The starting design was a 63-residue helical minibinder that rested its first and third helices against the target, a methyltransferase type 11 domain-containing protein from Dictyostelia. All structures and effects described here were computed, not measured, and may not reflect real binding.

Target sequence: MTKYGEKTYWDSRYKNNTDSFDWYQDYNGLRDTFSSNINKDGKILMVGCGNSLLSEEMNKDGYKMIVNIDISTVIIDQLREKYKNCKGLEYMAANIMETPFKDDFFDFIIDKGTFDAIMCGDNLHSNALQMCEEIYRILKPLGKFILISYGEPDDRLFYLEQEETEWNIEVLEIPKPTTSQQKGVHYVYIMTKQEYQDDDDDDDNEDEEDDDDNSESDTTEDNN

Starting binder sequence: MDIFSARELRKTVVLGERLIKDGSGEAKAIIQELIPLTEETIRTSKSPKIRLYARIVLNVLQQ

Modelled complex:
């Protein structure tokens, strides 16, 4: 009931205001961070896209494939119509905490605002952890999750450093836009998913040098 | 070493959220058992990270 009420709130808000708006940072503020971390040919997920111009501006700047999700069917329907002729932008209503995507599907995942909204809501601790686990599941090895957040490391790393999400974390600061008239920074957390551990490094070492038969027959059995 | 690892503190915060929402006498009894363990972790852990995480958990349990 509360979850449906939140969707209803956002649906109503988007029905009453069709203007685009970017919370925190716009593309101008994020361009260098994105170009340093994102391959423009990669498959990108934009989480909680709302009425932000970020994906459109990225696509115009050469980012080839951006899948955008938001829990609001109202905003997704508006964006599908608005960008129906734009190759490289796709829109889907989805909840980031349980998506229909396969494991290891995206090269890059970007969130600006959805994590912070979860941190203001009910069940915030459970939901923040679940969001990170789902993002980790659908991110490719060596892929990057880029989180733009108001939250300081002391508040955010509790969730981002779970043992279930085997990624390395880099923390950057970006000055707040001058139009905000506020001094300070926004934080950017960049999680790089580790490669799956090679069984040779771990399995072979626990029984290596026993007899060294090196049977390779089981590797030929898996064509797919 | 520490009463709670970082992983156990993350599990405890999730449990604490469920227990606070439940609000039953049983849930409250479990919360009352978890509070002193969490407080002891804050008091005795030599890890600043573990102390910080335990304070996050304690704030939930004391809602």
């Amino acid at each position: 009931m509360t979850k449906y009420g939140e969707k209803t709130y956002w649906d109503s808000r988007y029905k009453n205001n069709t203007d685009s708006f970017d919370w925190y940072q716009d593309y101008n503020g994020l361009r260098d961070t994105f170009s340093s971390n994102i391959n423009k040919d990669g498959k990108i997920l934009m989480v909680g896209c709302g009425n932000s111009l970020l994906s459109e501006e990225m696509n115009k700047d050469g980012y080839k494939m951006i899948v955008n999700i938001d829990i609001s069917t109202v905003i997704i329907d508006q964006l599908r119509e608005k960008y129906k002729n734009c190759k490289g932008l796709e829109y889907m209503a989805a909840n980031i905490m349980e998506t229909p995507f396969k494991d290891d599907f995206f090269d890059f995942i970007i969130d600006k605002g959805t994590f912070d909204a979860i941190m203001c809501g009910d069940n915030l601790h459970s939901n923040a952890l679940q969001m990170c686990e789902e993002i980790y599941r659908i991110l490719k090895p060596l892929g990057k999750f880029i989180l733009i957040s108001y939250g300081e490391p002391d508040d955010r790393l509790f969730y981002l450093e779970q043992e279930e999400t085997e990624w390395n974390i880099e923390v950057l600061e970006i000055p707040k836009p001058t139009t905000s008239q506020q001094k300070g920074v926004h934080y950017v957390y960049i999680m790089t998913k580790q490669e799956y551990q090679d069984d040779d490094d771990d399995d072979d070492n626990e029984d290596e040098e026993d007899d060294d038969d090196n049977s390779e027959s089981d590797t030929t059995e898996d064509n797919n | 070493m520490d009463i709670f690892s970082a992983r156990e503190l993350r599990k405890t915060v999730v449990l604490g959220e469920r227990l606070i929402k439940d609000g039953s006498g049983e849930a409250k009894a479990i919360i009352q058992e978890l509070i002193p363990l969490t407080e002891e972790t804050i008091r005795t852990s030599k890890s600043p990270k573990i102390r910080l995480y335990a304070r996050i958990v304690l704030n939930v349990l004391q809602q």

On the binder's first helix, Arg7 formed a salt bridge with target Glu164, and Arg10 lay against target Leu129, Phe158, Glu161 and Gln162, with a salt bridge to Glu163. Binder Val13 touched target His125 and Phe158, Val14 touched target Ser126, and Glu17 hydrogen-bonded to the target backbone from Leu124 to Ser126. On the third helix, Lys49 paired with target Glu161, Leu52 met target Asp154, Tyr53 and Ile56 lay on target Phe158, and Val60 reached target His125. Each mutation was made in the binder and compared with the parent sequence, meaning the best design up to that point.

With Y53F in the third helix, the predicted complex appeared less stable than that of the parent sequence. Tyr53 had rested on target Phe158 and hydrogen-bonded to Glu161. Phenylalanine kept the Phe158 contact and added one with target Leu157, but it lacked the hydroxyl for the hydrogen bond. The added nonpolar contact apparently did not make up for that loss, and tyrosine was retained.

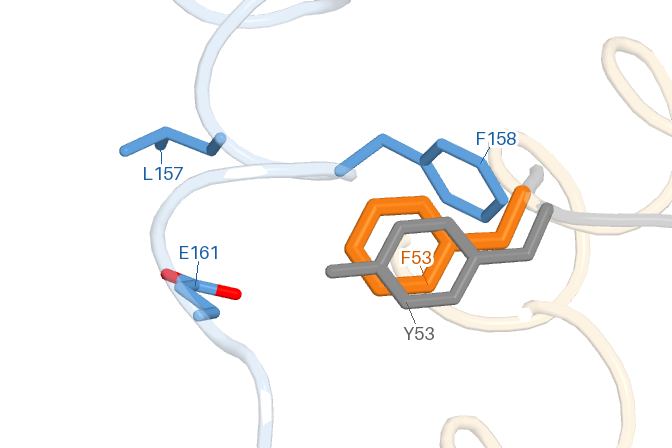
Y53F beside target Leu157, Phe158 and Glu161, with the old side chain in gray, the new one in orange and target residues in blue. The close-ups each come from a single predicted structure, whose polar contacts are dashed; some don't hold up in repeat predictions, and the text doesn't count them.

Under A27S, in the second helix, predicted binding to the target improved. Neither alanine nor serine made a steady contact with the target, so the contacts did not explain the gain. An indirect effect through the binder's own structure was possible. Ser27 was carried forward.

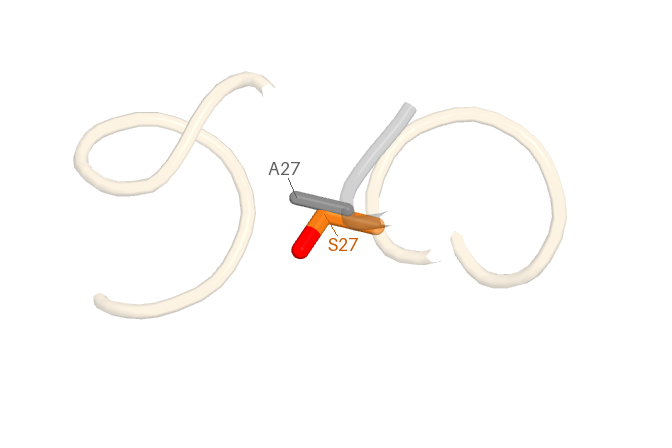
A27S, with no target residue close enough to be drawn.

Following R7Q, in the first helix, the computed affinity increased. Arg7 had lain against target Glu163 and formed a salt bridge with Glu164. Glutamine stayed against Glu163, gained a hydrogen bond to its backbone, and met Glu164 through a hydrogen bond instead. The shorter, neutral amide seemed to fit this loop better, even though the loop was acidic. Gln7 joined Ser27 in the parent sequence.

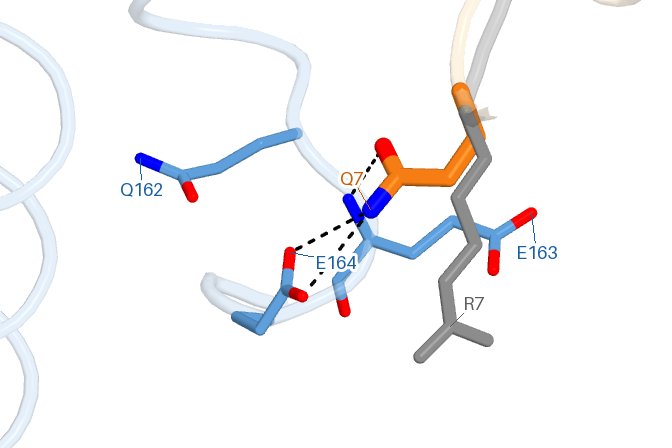
R7Q beside target Gln162, Glu163 and Glu164.

Y53F, now made alongside Ser27 and Gln7, gave a modelled interface worse than that of the parent sequence. In this parent, Tyr53 hydrogen-bonded to the backbone of target Phe158, whereas phenylalanine offered only nonpolar contact with that residue. The polar partner differed between the two backgrounds, but removing the hydroxyl cost a hydrogen bond in both, which suggested that it helped to seat the ring. Tyr53 stayed.

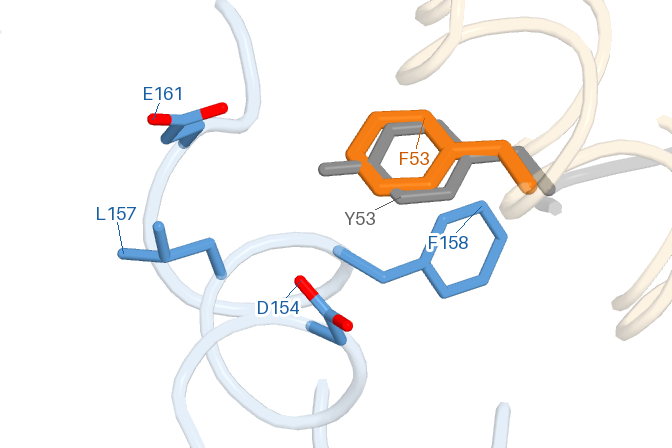
Y53F near target Asp154, Leu157, Phe158 and Glu161.

According to the prediction, V60L made the binder better at holding the target. Valine and leucine, near the end of the third helix, both lay against target His125, so no new partner was gained. Leucine reaches farther and may have covered the histidine ring more fully; it is also generally better suited to a helix than valine. Leu60 was added to the parent sequence.

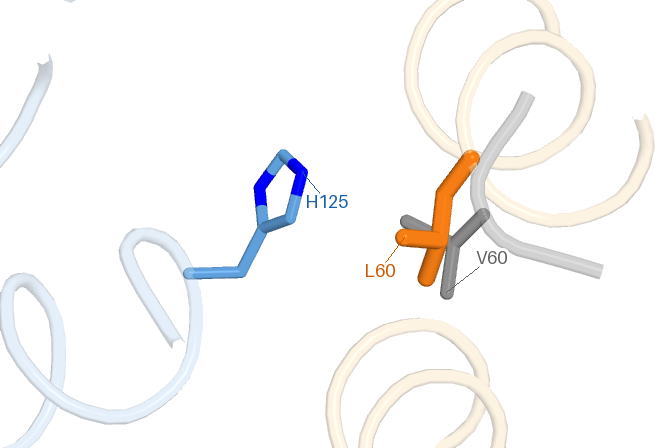
V60L beside target His125.

The complex carrying R10F, in the first helix, appeared far less stable in the prediction. Arg10 had stretched along target Leu129, Phe158, Glu161 and Gln162 while hydrogen-bonding to the backbone of Phe158 and Glu161. With phenylalanine, the binder could not be placed reliably on the target. A phenyl ring cannot donate hydrogen bonds to backbone carbonyls, which probably contributed. Arginine was kept.

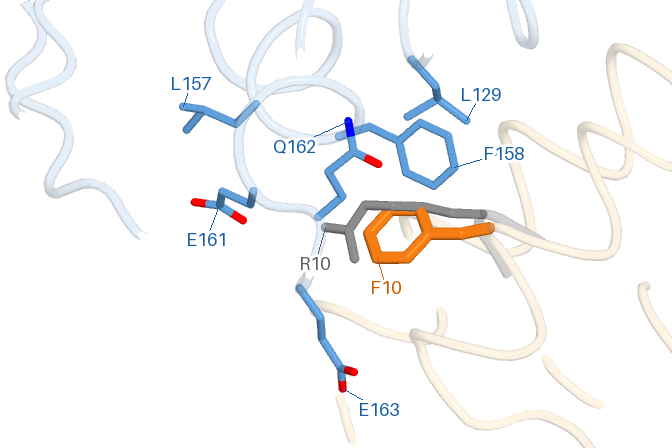
R10F among target Leu129, Leu157, Phe158, Glu161, Gln162 and Glu163.

Modelled binding was impaired by I56L, in the third helix. Ile56 had rested on target Phe158, and leucine touched both Phe158 and His125. The contacts alone therefore did not account for the decline. Since the two side chains are isomers, the branching of isoleucine close to the backbone may simply have matched this surface better. The mutation was not adopted.

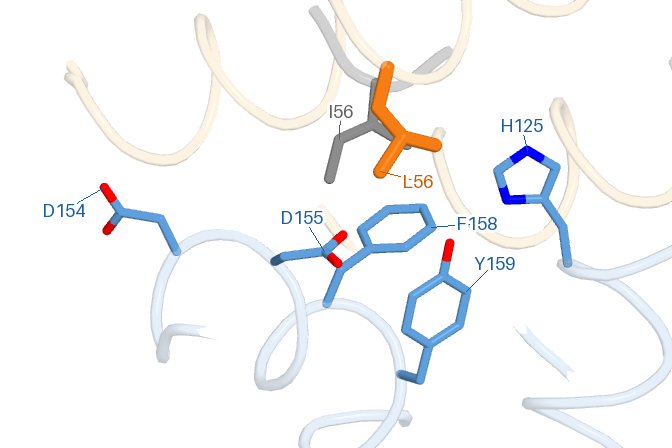
I56L near target His125, Asp154, Asp155, Phe158 and Tyr159.

After V13S, in the first helix, the expected affinity decreased relative to the parent sequence. Serine still touched target His125 and Phe158, as valine had, but binder Arg10 lost its contact with target Glu161. A small polar side chain probably filled the space by these two rings less well than a nonpolar one, and the effect seemed to extend a helical turn away. Val13 remained.

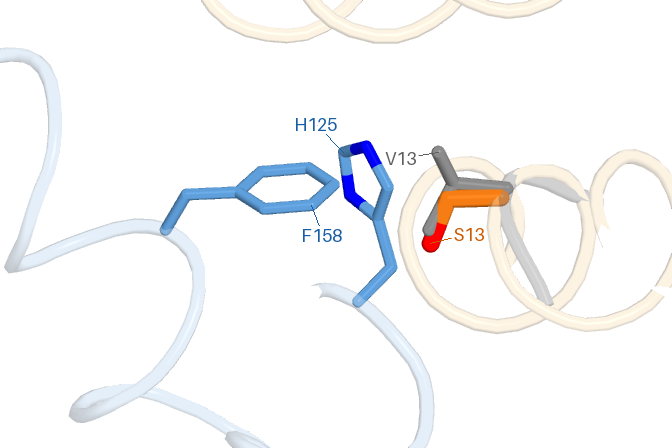
V13S beside target His125 and Phe158, with the old binder laid onto the new pose.

For E17Q, also in the first helix, the computed interface was far worse than that of the parent sequence. Glu17 had lain against target Asn123 and His125 and hydrogen-bonded to the backbone of Leu124, His125 and Ser126, as well as to the Ser126 side chain. Glutamine yielded no dependable binding arrangement. These target residues begin a helix, where exposed backbone NH groups typically favor a negatively charged acceptor, so a neutral amide of the same length was probably a poor substitute. Glu17 was retained.

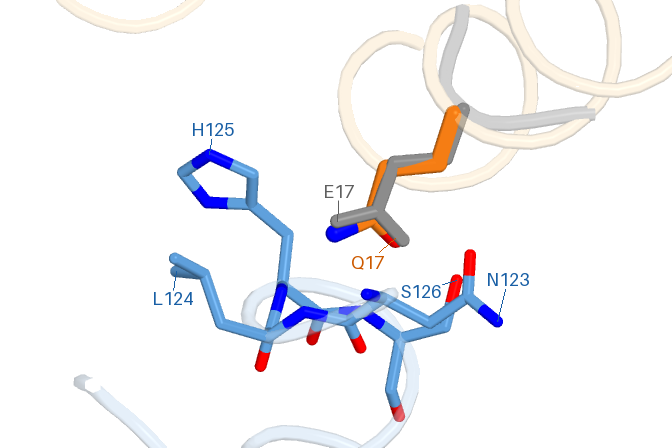
E17Q near target Asn123, Leu124, His125 and Ser126, with the variant laid onto the earlier design's pose.

Y53R was predicted to make the binder much worse at holding the target. Tyr53 had lain on target Phe158 and hydrogen-bonded to Glu161. Arginine kept the Phe158 contact, formed a salt bridge with Glu161 and hydrogen-bonded to the backbone of target Leu157. However, binder Gln7 lost its bond to the target Glu163 backbone, and binder Arg10 lost contact with target Leu129 and Glu161. The new local bonds thus seemed to come at the expense of the first helix. Together with Y53F, this suggested a need for both the ring and its hydroxyl, and tyrosine was kept.

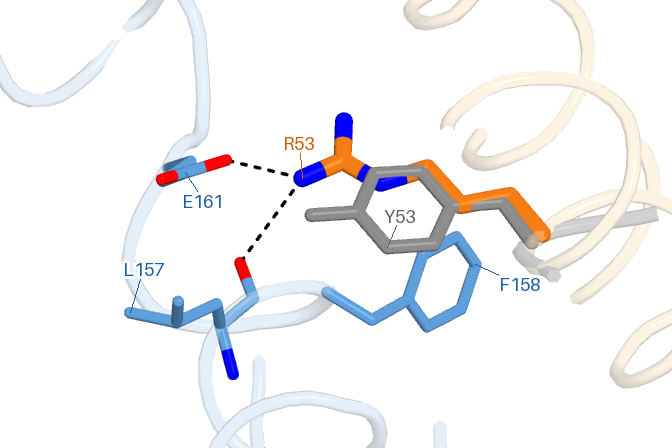
Y53R beside target Leu157, Phe158 and Glu161.

With E17D, the modelled complex appeared far less stable than that of the parent sequence. The hydrogen bonds from Glu17 to target Leu124, His125 and Ser126 gave way to an uncertain placement of the binder. Aspartate preserves the charge but is one methylene shorter, and it presumably could not reach the same backbone groups. Charge alone did not appear sufficient, and the mutation was discarded.

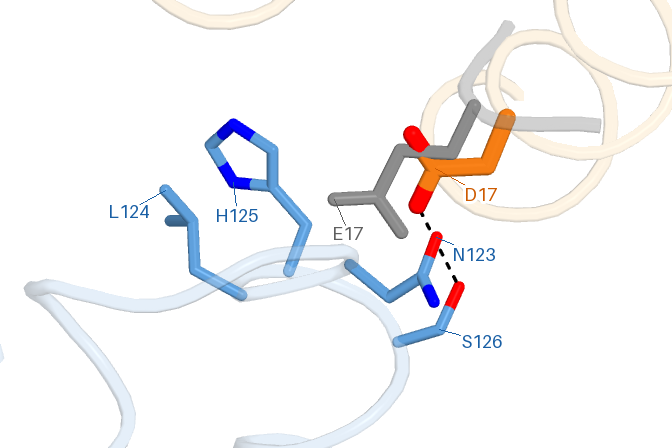
E17D near target Asn123, Leu124, His125 and Ser126.

Predicted binding under R10N was severely impaired, and no trustworthy bound position emerged. Asparagine can donate hydrogen bonds, unlike the phenylalanine tried earlier, but it is uncharged and much shorter than arginine. It was probably unable to lie along target Leu129 and also reach the backbone of Phe158 and Glu161. Arg10 stayed in place.

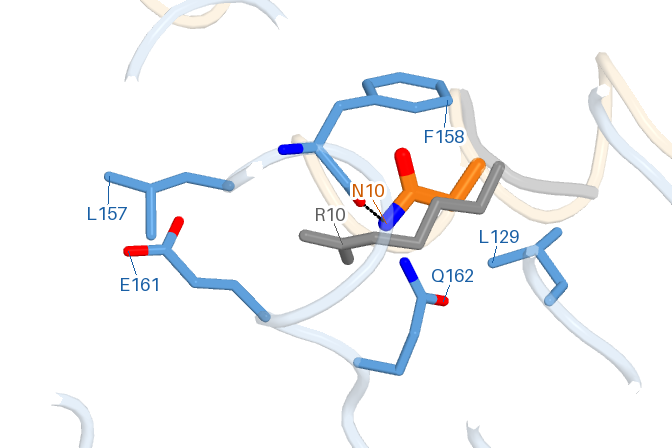
R10N among target Leu129, Leu157, Phe158, Glu161 and Gln162.

Following R10W, the computed affinity fell sharply. Tryptophan offers bulk and a ring NH, yet the model could not settle on how this design met the target. The rigid indole was unlikely to reproduce arginine's bonds to the backbone of target Phe158 and Glu161. The substitutions here were all consistent with a need for length, flexibility and a positively charged, hydrogen-bonding tip. The parent sequence was unchanged.

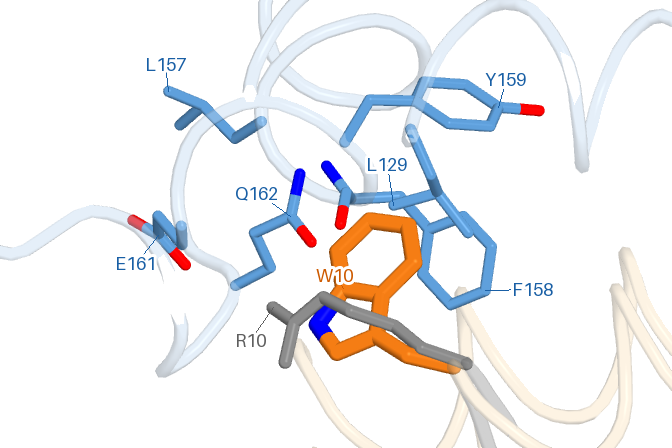
R10W near target Leu129, Leu157, Phe158, Tyr159, Glu161 and Gln162, with the variant laid onto the earlier design's pose.

V14I, in the first helix, gave a predicted interface worse than that of the parent sequence. In the parent, Val14 only grazed target Ser126 and Leu129, whereas isoleucine sat firmly against both. The fuller contact did not explain the decline, although the extra methyl group may have crowded the approach of neighboring binder residues. Valine was retained.

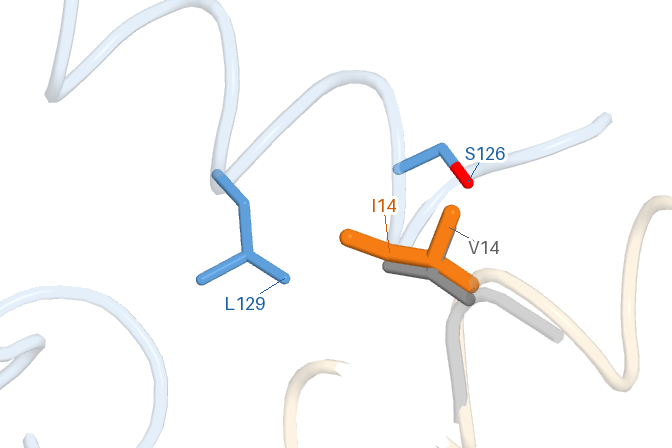
V14I beside target Ser126 and Leu129.

According to the prediction, E17T left the binder far less able to hold the target. Its position became uncertain, so no contacts could be assigned to threonine. This short, neutral side chain has neither the reach nor the charge with which Glu17 appeared to engage the backbone of target Leu124, His125 and Ser126. Glutamine and aspartate had each lacked one of those properties. Glu17 was kept.

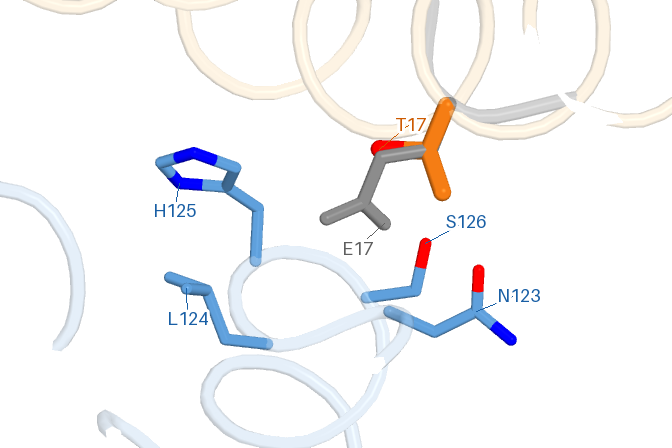
E17T near target Asn123, Leu124, His125 and Ser126, with the variant laid onto the earlier design's pose.

Carrying V14K, the complex was computed to be far less stable than that of the parent sequence. Valine's light touch on target Ser126 and Leu129 was replaced by a model with no reliable docking position. As with isoleucine, a larger side chain may have been hard to accommodate, and lysine would also have brought a charge close to nonpolar Leu129. The mutation was not carried forward.

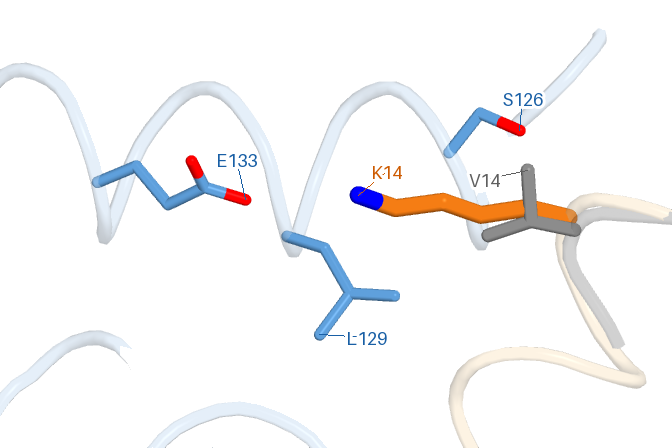
V14K near target Ser126, Leu129 and Glu133, with the variant laid onto the earlier design's pose.

The best design overall combined R7Q, A27S and V60L. It was predicted to bind far better than the starting design, with a confidently modelled interface that also included a salt bridge between binder Lys11 and target Glu164.

Final binder sequence: MDIFSAQELRKTVVLGERLIKDGSGESKAIIQELIPLTEETIRTSKSPKIRLYARIVLNLLQQ

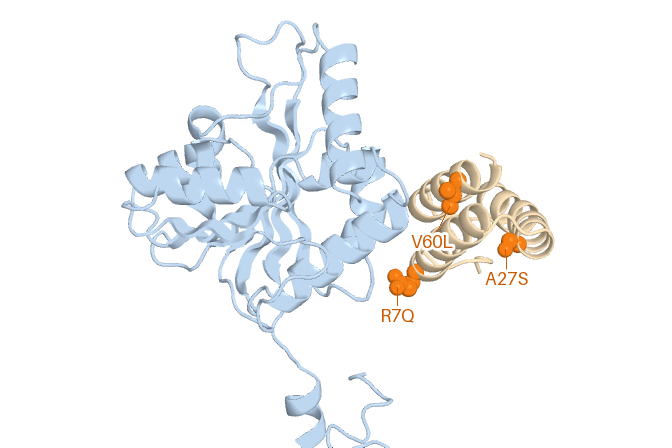
The whole final complex, with the target in pale blue, the binder in pale orange and side chains that differ from the start as orange spheres.

Taken together, the predictions favored a binder anchored by long, charged side chains bonded to the target's backbone: glutamate at position 17 for target Leu124 to Ser126, and arginine at position 10 for target Phe158 and Glu161. Every replacement tried at either position left the binding mode undefined. Around target His125 and Phe158, the models preferred nonpolar side chains of particular shapes, namely binder Val13, Ile56 and Leu60, together with Tyr53, which combined an aromatic ring with a hydrogen-bonding hydroxyl. At the target's Glu163 and Glu164 loop, a neutral glutamine at binder position 7 was favored over arginine, and Ser27 helped for reasons the contacts did not reveal.

The predictions argued against shortening or neutralizing either anchor, putting serine at position 13, or enlarging Val14. They also cautioned against judging a mutation by its new contacts alone, since Y53R, I56L and V14I each added or tightened an interaction and still lowered predicted binding.